# A nanobody against a DUF3194 protein from Thermoprotei

Our starting design is a nanobody that leans on its target mainly through its long CDR3 loop, with CDR1 alongside. The target is a DUF3194 domain-containing protein from Thermoprotei, or possibly one domain of it.

Target sequence: MDKRVREIGIKLEELDLDKLSAILEKVEREISNYLKEKIPRKAEYDLVLCIDRNDKITLYIDLRIIGIYDDIINYDRIVGDAINVARKAFEREIRKYRKDKGFPIRS

Starting nanobody: EVQLVESGGGLVQPGGSLRLSCAASGRSISSFIVAWFRQAPGQEREFVAGIRWSDGSTLYADSVRGRFTNSRDNSKNTLYLQMNSLRAEDTAVYYCAAGLGNLYALPYLGRFLDYWGQGTLVTVSS

Predicted complex (target, then binder):
């Protein structure tokens, strides 16, 4: 039930912090755009994105939707789908960075 | 690497004011969120105020909104916390911290911020 944590094991020395910040901004934009299409205009959301940088990079995502019609709209499913959008965006952007640096990637 | 050094703490009477400074050095912090946290004896560390360095957007804990003001000086790489209308409950060690995340993450980010200063003590007492 902890939908708030996704782990992507990338060694820290392979990414610079400015590039990682740019990736986070893109992830935030993509999940925001997804939510704008899926929840009512008057609904609000709280999105937490943060990076833990020990021996690997972990993206933590916490999303809560504060909305109307919660007896009709399955916000839990929308949250799960939105978190997957963010995860896929993060993985895609990390893969592009590794390809640009000449590191092998899996196709 | 980023080094953060806090200053400006001290003893002040209730209703008084202090300004804290957090000087950053080493690597550029232009891509970071930078924030103040505080910890009173026997309490958990709590978020106080934060700023996204790139655009100056700010976030405040409810307990300090309207009394504290966060600001930055890009030319000095320094974050400021102006604390007005101080109360005894504001007594704590104040820490400056910086790291990656979105601004809204700051109330939840304490353990995930990469860089921390050593803290500056603020005591509000008669």
């Amino acid at each position: 039930m902890d939908k708030r944590v996704r782990e992507i094991g990338i060694k820290l020395e392979e990414l610079d912090l400015d590039k990682l910040s740019a990736i986070l901004e893109k992830v935030e934009r993509e999940i925001s755009n997804y939510l704008k299409e899926k929840i009512p205009r008057k609904a609000e959301y709280d999105l937490v994105l943060c990076i833990d940088r020990n021996d690997k990079i972990t993206l933590y995502i916490d999303l809560r939707i504060i909305g109307i019609y919660d007896d009709i709209i399955n916000y839990d499913r929308i949250v799960g789908d939105a978190i997957n959008v963010a995860r896929k965006a993060f993985e895609r952007e990390i893969r592009k960075y590794r390809k640009d640096k000449g590191f092998p990637i899996r196709s | 690497e980023v080094q953060l050094v806090e200053s400006g703490g001290g003893l002040v009477q209730p209703g008084g004011s202090l300004r804290l400074s957090c000087a950053a050095s080493g690597r550029s912090i232009s891509s970071f969120i930078v924030a103040w946290f505080r910890q009173a004896p026997g309490q958990e560390r709590e978020f106080v105020a934060g700023i996204r360095w790139s655009d100056g957007s700010t976030l405040y804990a409810d307990s300090v909104r309207g009394r504290f003001t966060n600001s930055r000086d890009n030319s000095k790489n320094t974050l400021y916390l102006q604390m007005n209308s101080l109360r005894a409950e504001d007594t704590a060690v104040y820490y400056c911290a910086a790291g990656l995340g979105n601004l809204y993450a700051l109330p939840y980010l304490g353990r995930f911020l990469d860089y921390w200063g050593q803290g500056t003590l603020v005591t509000v007492s008669s």

Every structure and binding outcome here is a computational prediction, and none has been measured. Residues are numbered sequentially along each chain, without an antibody numbering scheme.

Let's start with how the two sit together. In CDR1, the binder's Arg27 and Phe32 rest on Leu17 of a target helix, and Ser31 lies beside them. In CDR3, the binder's Leu100 reaches between that helix and a target strand, touching Leu20, Ser21 and Ile51. The loop then follows the strand, with the binder's Asn102 near the target's Leu47 and Leu49, and the binder's Asp114 near the target's Arg53. Each mutant is made from the best design so far and compared with it.

## The helix and the strand beside it

We begin with S31D in CDR1, where the binder's serine has a backbone hydrogen bond with the target's Ser21. The modelled interaction gets weaker, and the mutant has no reliable pose from which to read contacts. The target's Asp18 is nearby, so repulsion between two carboxylates is a plausible cause. We keep the serine.

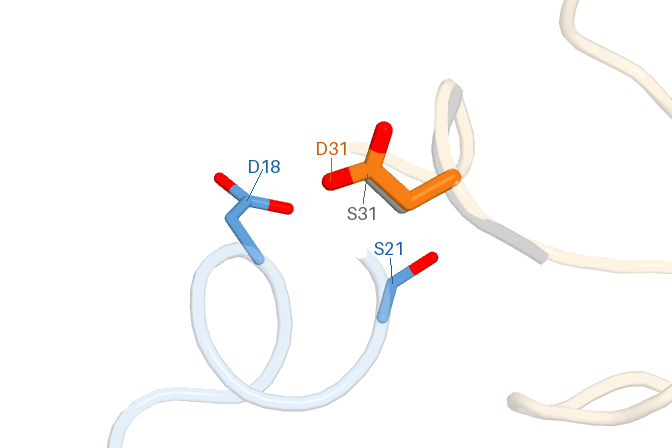
S31D is laid onto the earlier design's pose near the target's Asp18 and Ser21, with the old side chain gray, the new one orange and target residues blue. Dashes in these pictures mark polar contacts in a single prediction; the text follows the consensus of the predictions, so the two can differ.

Next comes a pair of edits, F32L and N102D. The binder's Phe32 sits against the target's Leu17, while Asn102 hydrogen-bonds to the backbone of the target's Leu47 and Leu49 and also lies against Leu49. This mutant scores below the starting design, and its placement is uncertain. We cannot divide the blame between the edits. Still, an asparagine amide can donate hydrogen bonds to backbone carbonyls, which a charged aspartate cannot, and the target's acidic Glu28 is close. The pair is dropped.

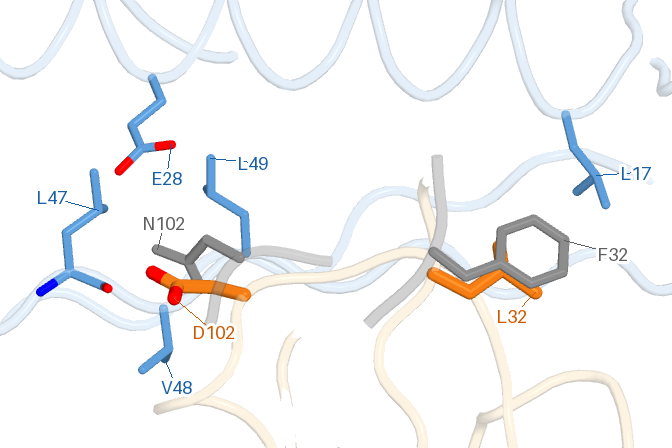
N102D and F32L are shown with the target's Leu17, Glu28, Leu47, Val48 and Leu49.

Now take N102F alone, which puts an aromatic ring in place of the amide that bonds to the target's Leu47 and Leu49. Computed binding goes down, again without a dependable pose. Phenylalanine offers plenty of surface, but its side chain makes no conventional hydrogen bonds. The exposed edge of this strand probably needs a polar partner, and the asparagine stays.

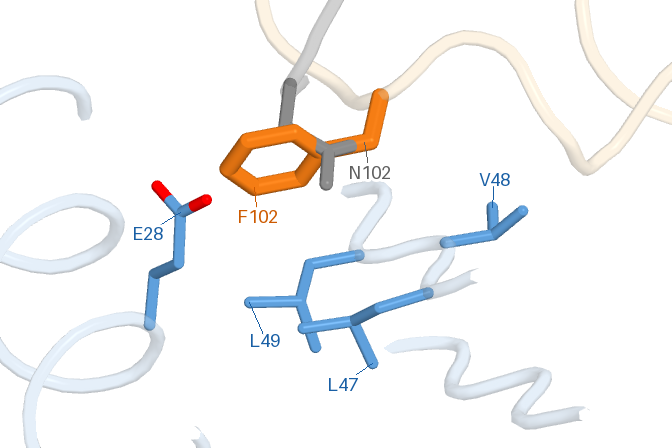
N102F is shown beside the target's Glu28, Leu47, Val48 and Leu49.

Further along CDR3, D114K reverses the charge of a binder aspartate that forms a salt bridge with the target's Arg53. The edit is computed to be unfavorable, and the model settles on no clear arrangement. Lysine would bring a positive charge up to that arginine, likely turning attraction into repulsion. We set it aside.

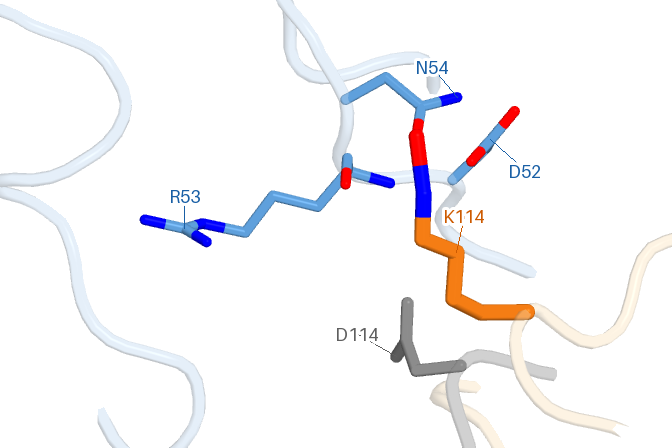
D114K is shown with the target's Asp52, Arg53 and Asn54.

## The face of the sheet and the CDR1 flank

Here F32L is combined with Y108R. The binder's Phe32 contacts the target's Leu17, and Tyr108 lies over the target's Val48. The modelled interface improves, and this becomes the best design so far.

Leu32 keeps the contact with Leu17. Arg108 still covers Val48 and adds salt bridges to the target's Asp46 and Asp62. Arginine suits such a spot, since its hydrocarbon stem can rest on the valine while its tip reaches the acids. Elsewhere, the binder's Leu100 gains a backbone-to-backbone hydrogen bond with the target's Ile51. Two like-charge pairs also appear: binder Arg27 near target Arg53, and binder Asp114 near target Asp52. The salt bridges are a tempting explanation for the gain, but neither edit is tested alone. Both are carried forward.

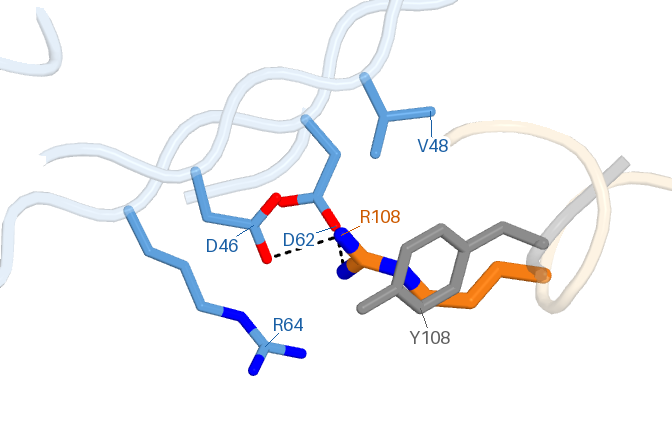
Y108R is shown with the target's Asp46, Val48, Asp62 and Arg64.

Back in CDR1, I29T changes a binder isoleucine that has no lasting contact with the target. Computed binding is essentially unchanged. The threonine makes no lasting contact either, so this swap between branched side chains seems to go unnoticed at the interface. We retain Ile29.

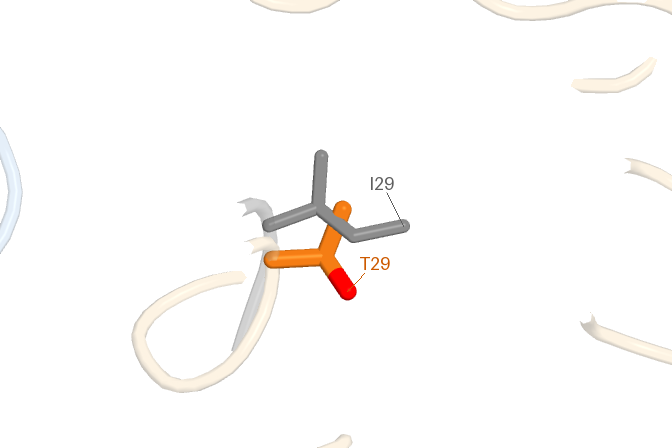
I29T is shown with no target residue close enough to be drawn.

What about R27Q? The binder's Arg27 lies on the target's Leu17, with its positive charge near the target's Arg53. The mutant scores about level with the best design so far. Glutamine only grazes those two residues, so relief from repulsion may be offset by lost packing. Arg27 remains.

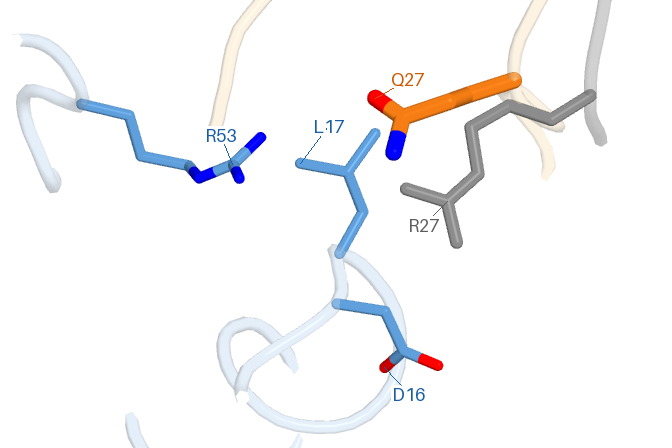
R27Q is shown with the target's Asp16, Leu17 and Arg53.

On the sheet, L109M replaces the binder leucine resting on the target's Cys50. The modelled interaction holds steady. Methionine, also hydrophobic but more flexible, hardly reaches the cysteine, which suggests that this particular contact contributes little. The edit is not kept.

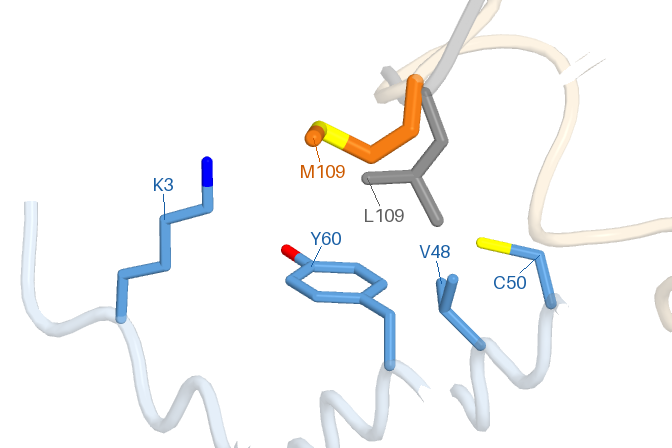
L109M is shown with the target's Lys3, Val48, Cys50 and Tyr60.

## Where CDR3 meets the strand edge

Consider G101R. The binder's Gly101 makes only glancing contact with the target's Leu24, Leu49 and Cys50. Computed binding goes down sharply, and no trustworthy pose emerges. These neighbors are largely nonpolar, so the likely difficulty is fitting a long, charged side chain among them with no partner for its charge. Arginine is discarded.

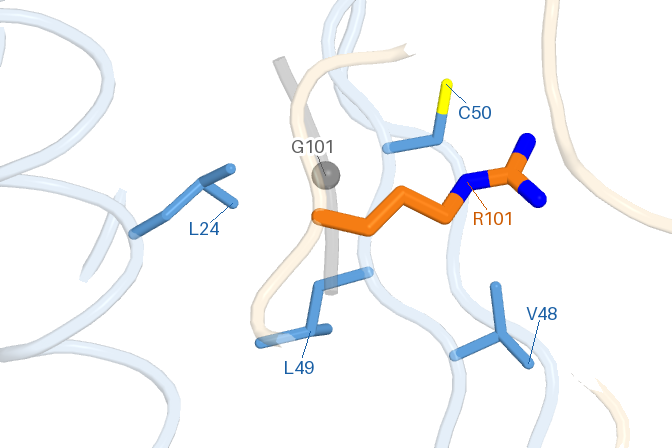
G101R is shown with the target's Leu24, Val48, Leu49 and Cys50.

The same glycine changes in a double mutant, G101I with Y115L. The binder's Tyr115 contacts the target's Leu17 and hydrogen-bonds to Arg53. Together, the edits are computed to be roughly neutral.

Ile101 settles against the target's Cys50, while Leu115 has no consistent contact. Other contacts shift too. The binder's Ser31 presses against the target's Asp18, binder Arg52 forms a salt bridge with target Glu28, and binder Ser54 hydrogen-bonds to target Glu25. The binder's Leu109 leaves Cys50, and Arg27 is no longer close to the target's Arg53. Gains and losses may cancel. Position 101 can apparently take a nonpolar side chain, at least in this pairing, so bulk alone is unlikely to explain the arginine result. Neither edit is kept.

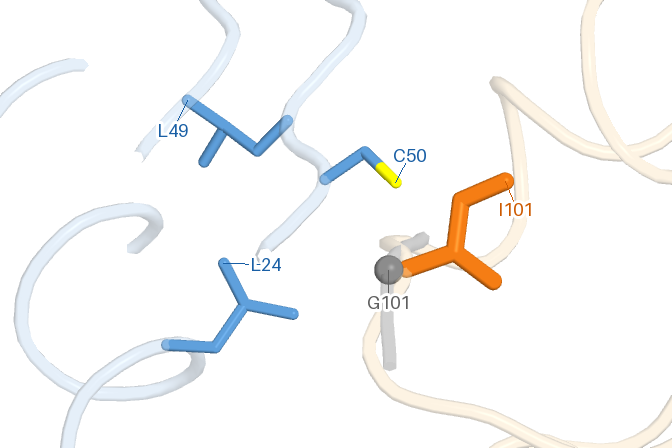
G101I is shown with the target's Leu24, Leu49 and Cys50.

One position along, we have N102K. In the best design so far, the binder's Asn102 bonds to the backbone of the target's Leu47 and Leu49 and touches Val48. The modelled interface deteriorates severely, leaving no credible pose. Lysine can donate hydrogen bonds, and the target's Glu25 and Glu28 are nearby, yet that is evidently not enough. Taken with the aspartate and phenylalanine mutants, this suggests that the site depends on the length and geometry of a short, neutral amide. Asn102 stays.

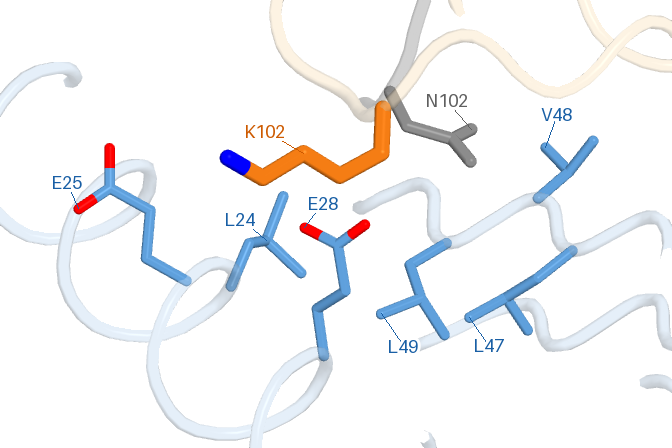
N102K is shown with the target's Leu24, Glu25, Glu28, Leu47, Val48 and Leu49.

A105L enlarges the binder alanine that sits on the target's Val48. The mutant scores much the same as the best design so far. Leucine contacts the target's Cys50 instead. Meanwhile, the hydrogen bonds from binder Ser31 to target Asp18 and from binder Leu100 to target Ile51 disappear, as does the like-charge pairing of binder Arg27 with target Arg53. The extra bulk may nudge the pose without improving the fit, and we keep alanine.

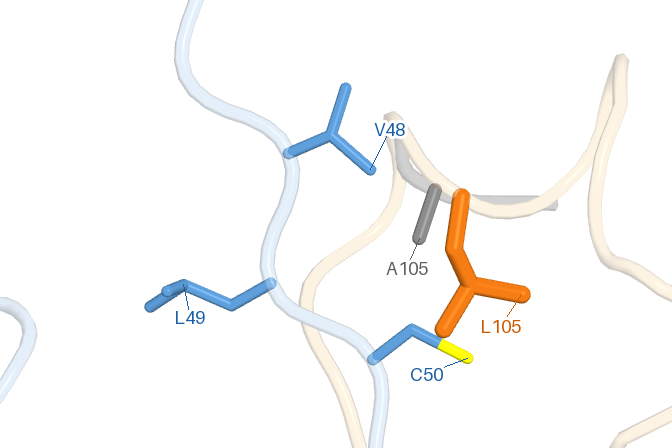
A105L is shown with the target's Val48, Leu49 and Cys50.

## Around the helix and the strand's far end

We return to S31D, now in the design carrying Leu32 and Arg108. Here the binder's Ser31 hydrogen-bonds to the target's Asp18, in addition to its backbone bond with Ser21. The modelled interaction gets much weaker, and the pose cannot be trusted. Aspartate would replace a hydrogen-bond donor with a negative charge facing another negative charge, an explanation that fits both backgrounds. Serine is retained.

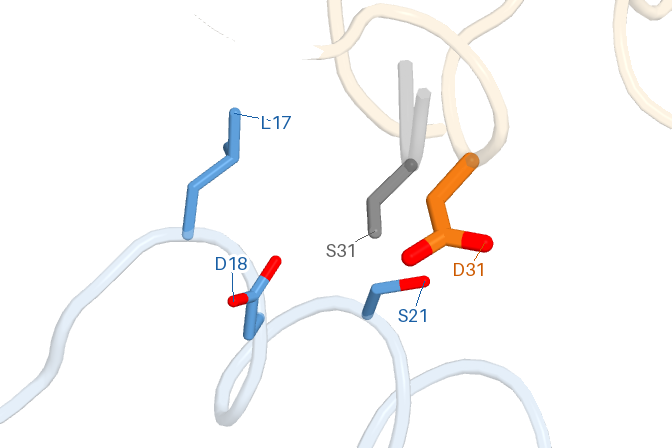
S31D is shown with the target's Leu17, Asp18 and Ser21.

L109V shortens the binder leucine lying against the target's Cys50. Computed binding barely moves. Valine contacts the target's Tyr60 instead. With leucine, methionine and valine all behaving alike, this position seems to accept a range of hydrophobic shapes. We stay with leucine.

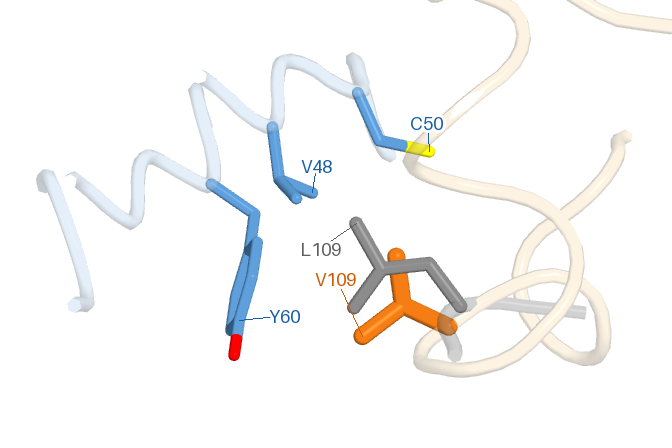
L109V is shown with the target's Val48, Cys50 and Tyr60.

Now D114W. In the best design so far, the binder's Asp114 lies against the target's Arg53 and close to the like charge of the target's Asp52. The modelled interaction gets stronger, and we carry this edit forward.

Tryptophan spreads across the target's Leu12, Leu15, Leu17, Ile51 and Arg53, and hydrogen-bonds to the backbone of Ile51. It probably helps by covering a hydrophobic patch while removing an acid from beside Asp52. Lysine has neither that broad ring nor its neutrality, which may explain their different outcomes.

The surroundings adjust as well. The binder's Arg27 loses its proximity to the target's Arg53 and bonds to the backbone of Leu12 and Leu15. The binder's Leu100 loses contact with the target's Leu17, Tyr115 loses its hydrogen bond to the target's Arg53, and binder Glu1 comes near the like charge of target Glu13.

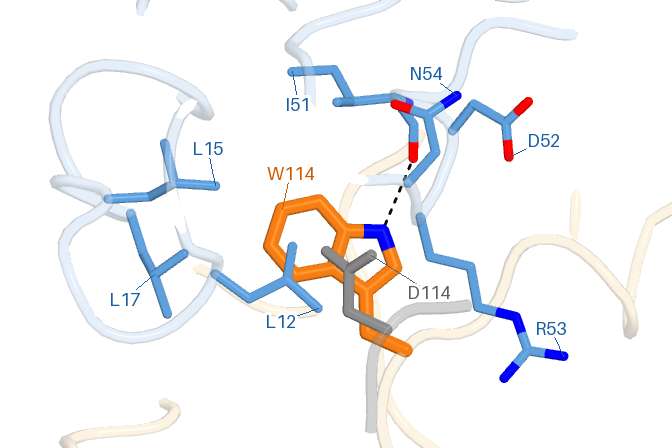
D114W is shown with the target's Leu12, Leu15, Leu17, Ile51, Asp52, Arg53 and Asn54.

Next door, L113G removes a binder side chain that has no sustained contact with the target. The mutant scores far above the best design so far, and the edit is kept. Glycine makes no sustained contact either, so local contacts do not explain the gain. The changes appear elsewhere: the binder's Asn102 adds a hydrogen bond to the target's Glu28 and packs against Leu49, while the binder's Arg108 presses onto the target's Asp62. Perhaps glycine's backbone freedom lets CDR3 seat itself more closely, though that is an inference.

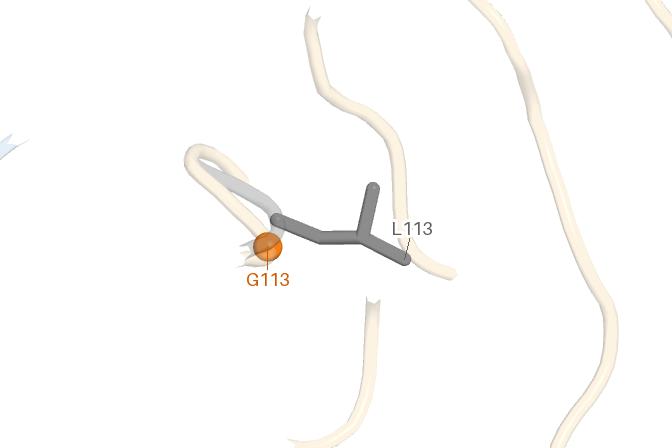
L113G is shown with no target residue near enough to be drawn.

## The interface as a whole

The best design overall carries F32L, Y108R, L113G and D114W. Its computed binding is far stronger than that of the starting design, and its interface is predicted with confidence.

Final nanobody: EVQLVESGGGLVQPGGSLRLSCAASGRSISSLIVAWFRQAPGQEREFVAGIRWSDGSTLYADSVRGRFTNSRDNSKNTLYLQMNSLRAEDTAVYYCAAGLGNLYALPRLGRFGWYWGQGTLVTVSS

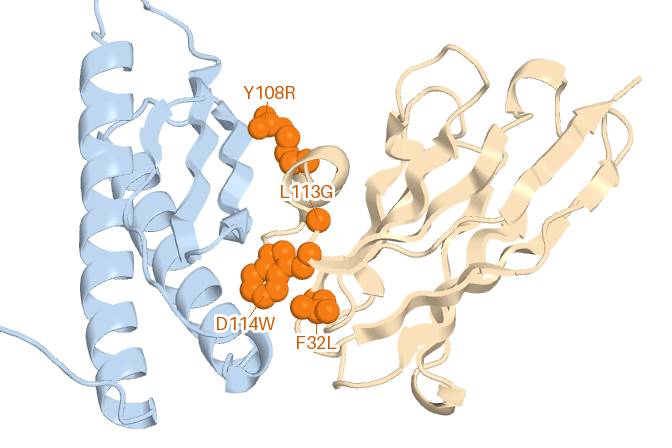
The whole final complex is shown with the target pale blue, the binder pale orange and the side chains that differ from the start as orange spheres.

So what does this target want? The predictions favor a CDR3 that pairs with the exposed strand edge. The binder's Asn102 supplies a short amide for the backbone of the target's Leu47 and Leu49 and for Glu28. The binder's Leu100 bonds to the backbone of the target's Ile51 and fits against the helix.

On either side, the predictions favor a large aromatic at binder position 114, over the target's Leu15, Leu17 and Ile51, and arginine at 108, spanning the target's Val48 and Asp62, although that arginine arrives together with Leu32. Glycine at 113 is favored, apparently indirectly. The binder's Phe112 and Arg111, neither of them varied, add packing on the sheet and a salt bridge to the target's Asp52. In CDR1, the modelled interface has a small hydroxyl at 31 facing the target's Asp18 and a hydrophobic residue at 32 on Leu17.

The substitutions tried at binder positions 27, 29, 105 and 109 make little predicted difference. The predictions argue against aspartate at 31, arginine at 101, lysine at 114, and giving up the asparagine at 102.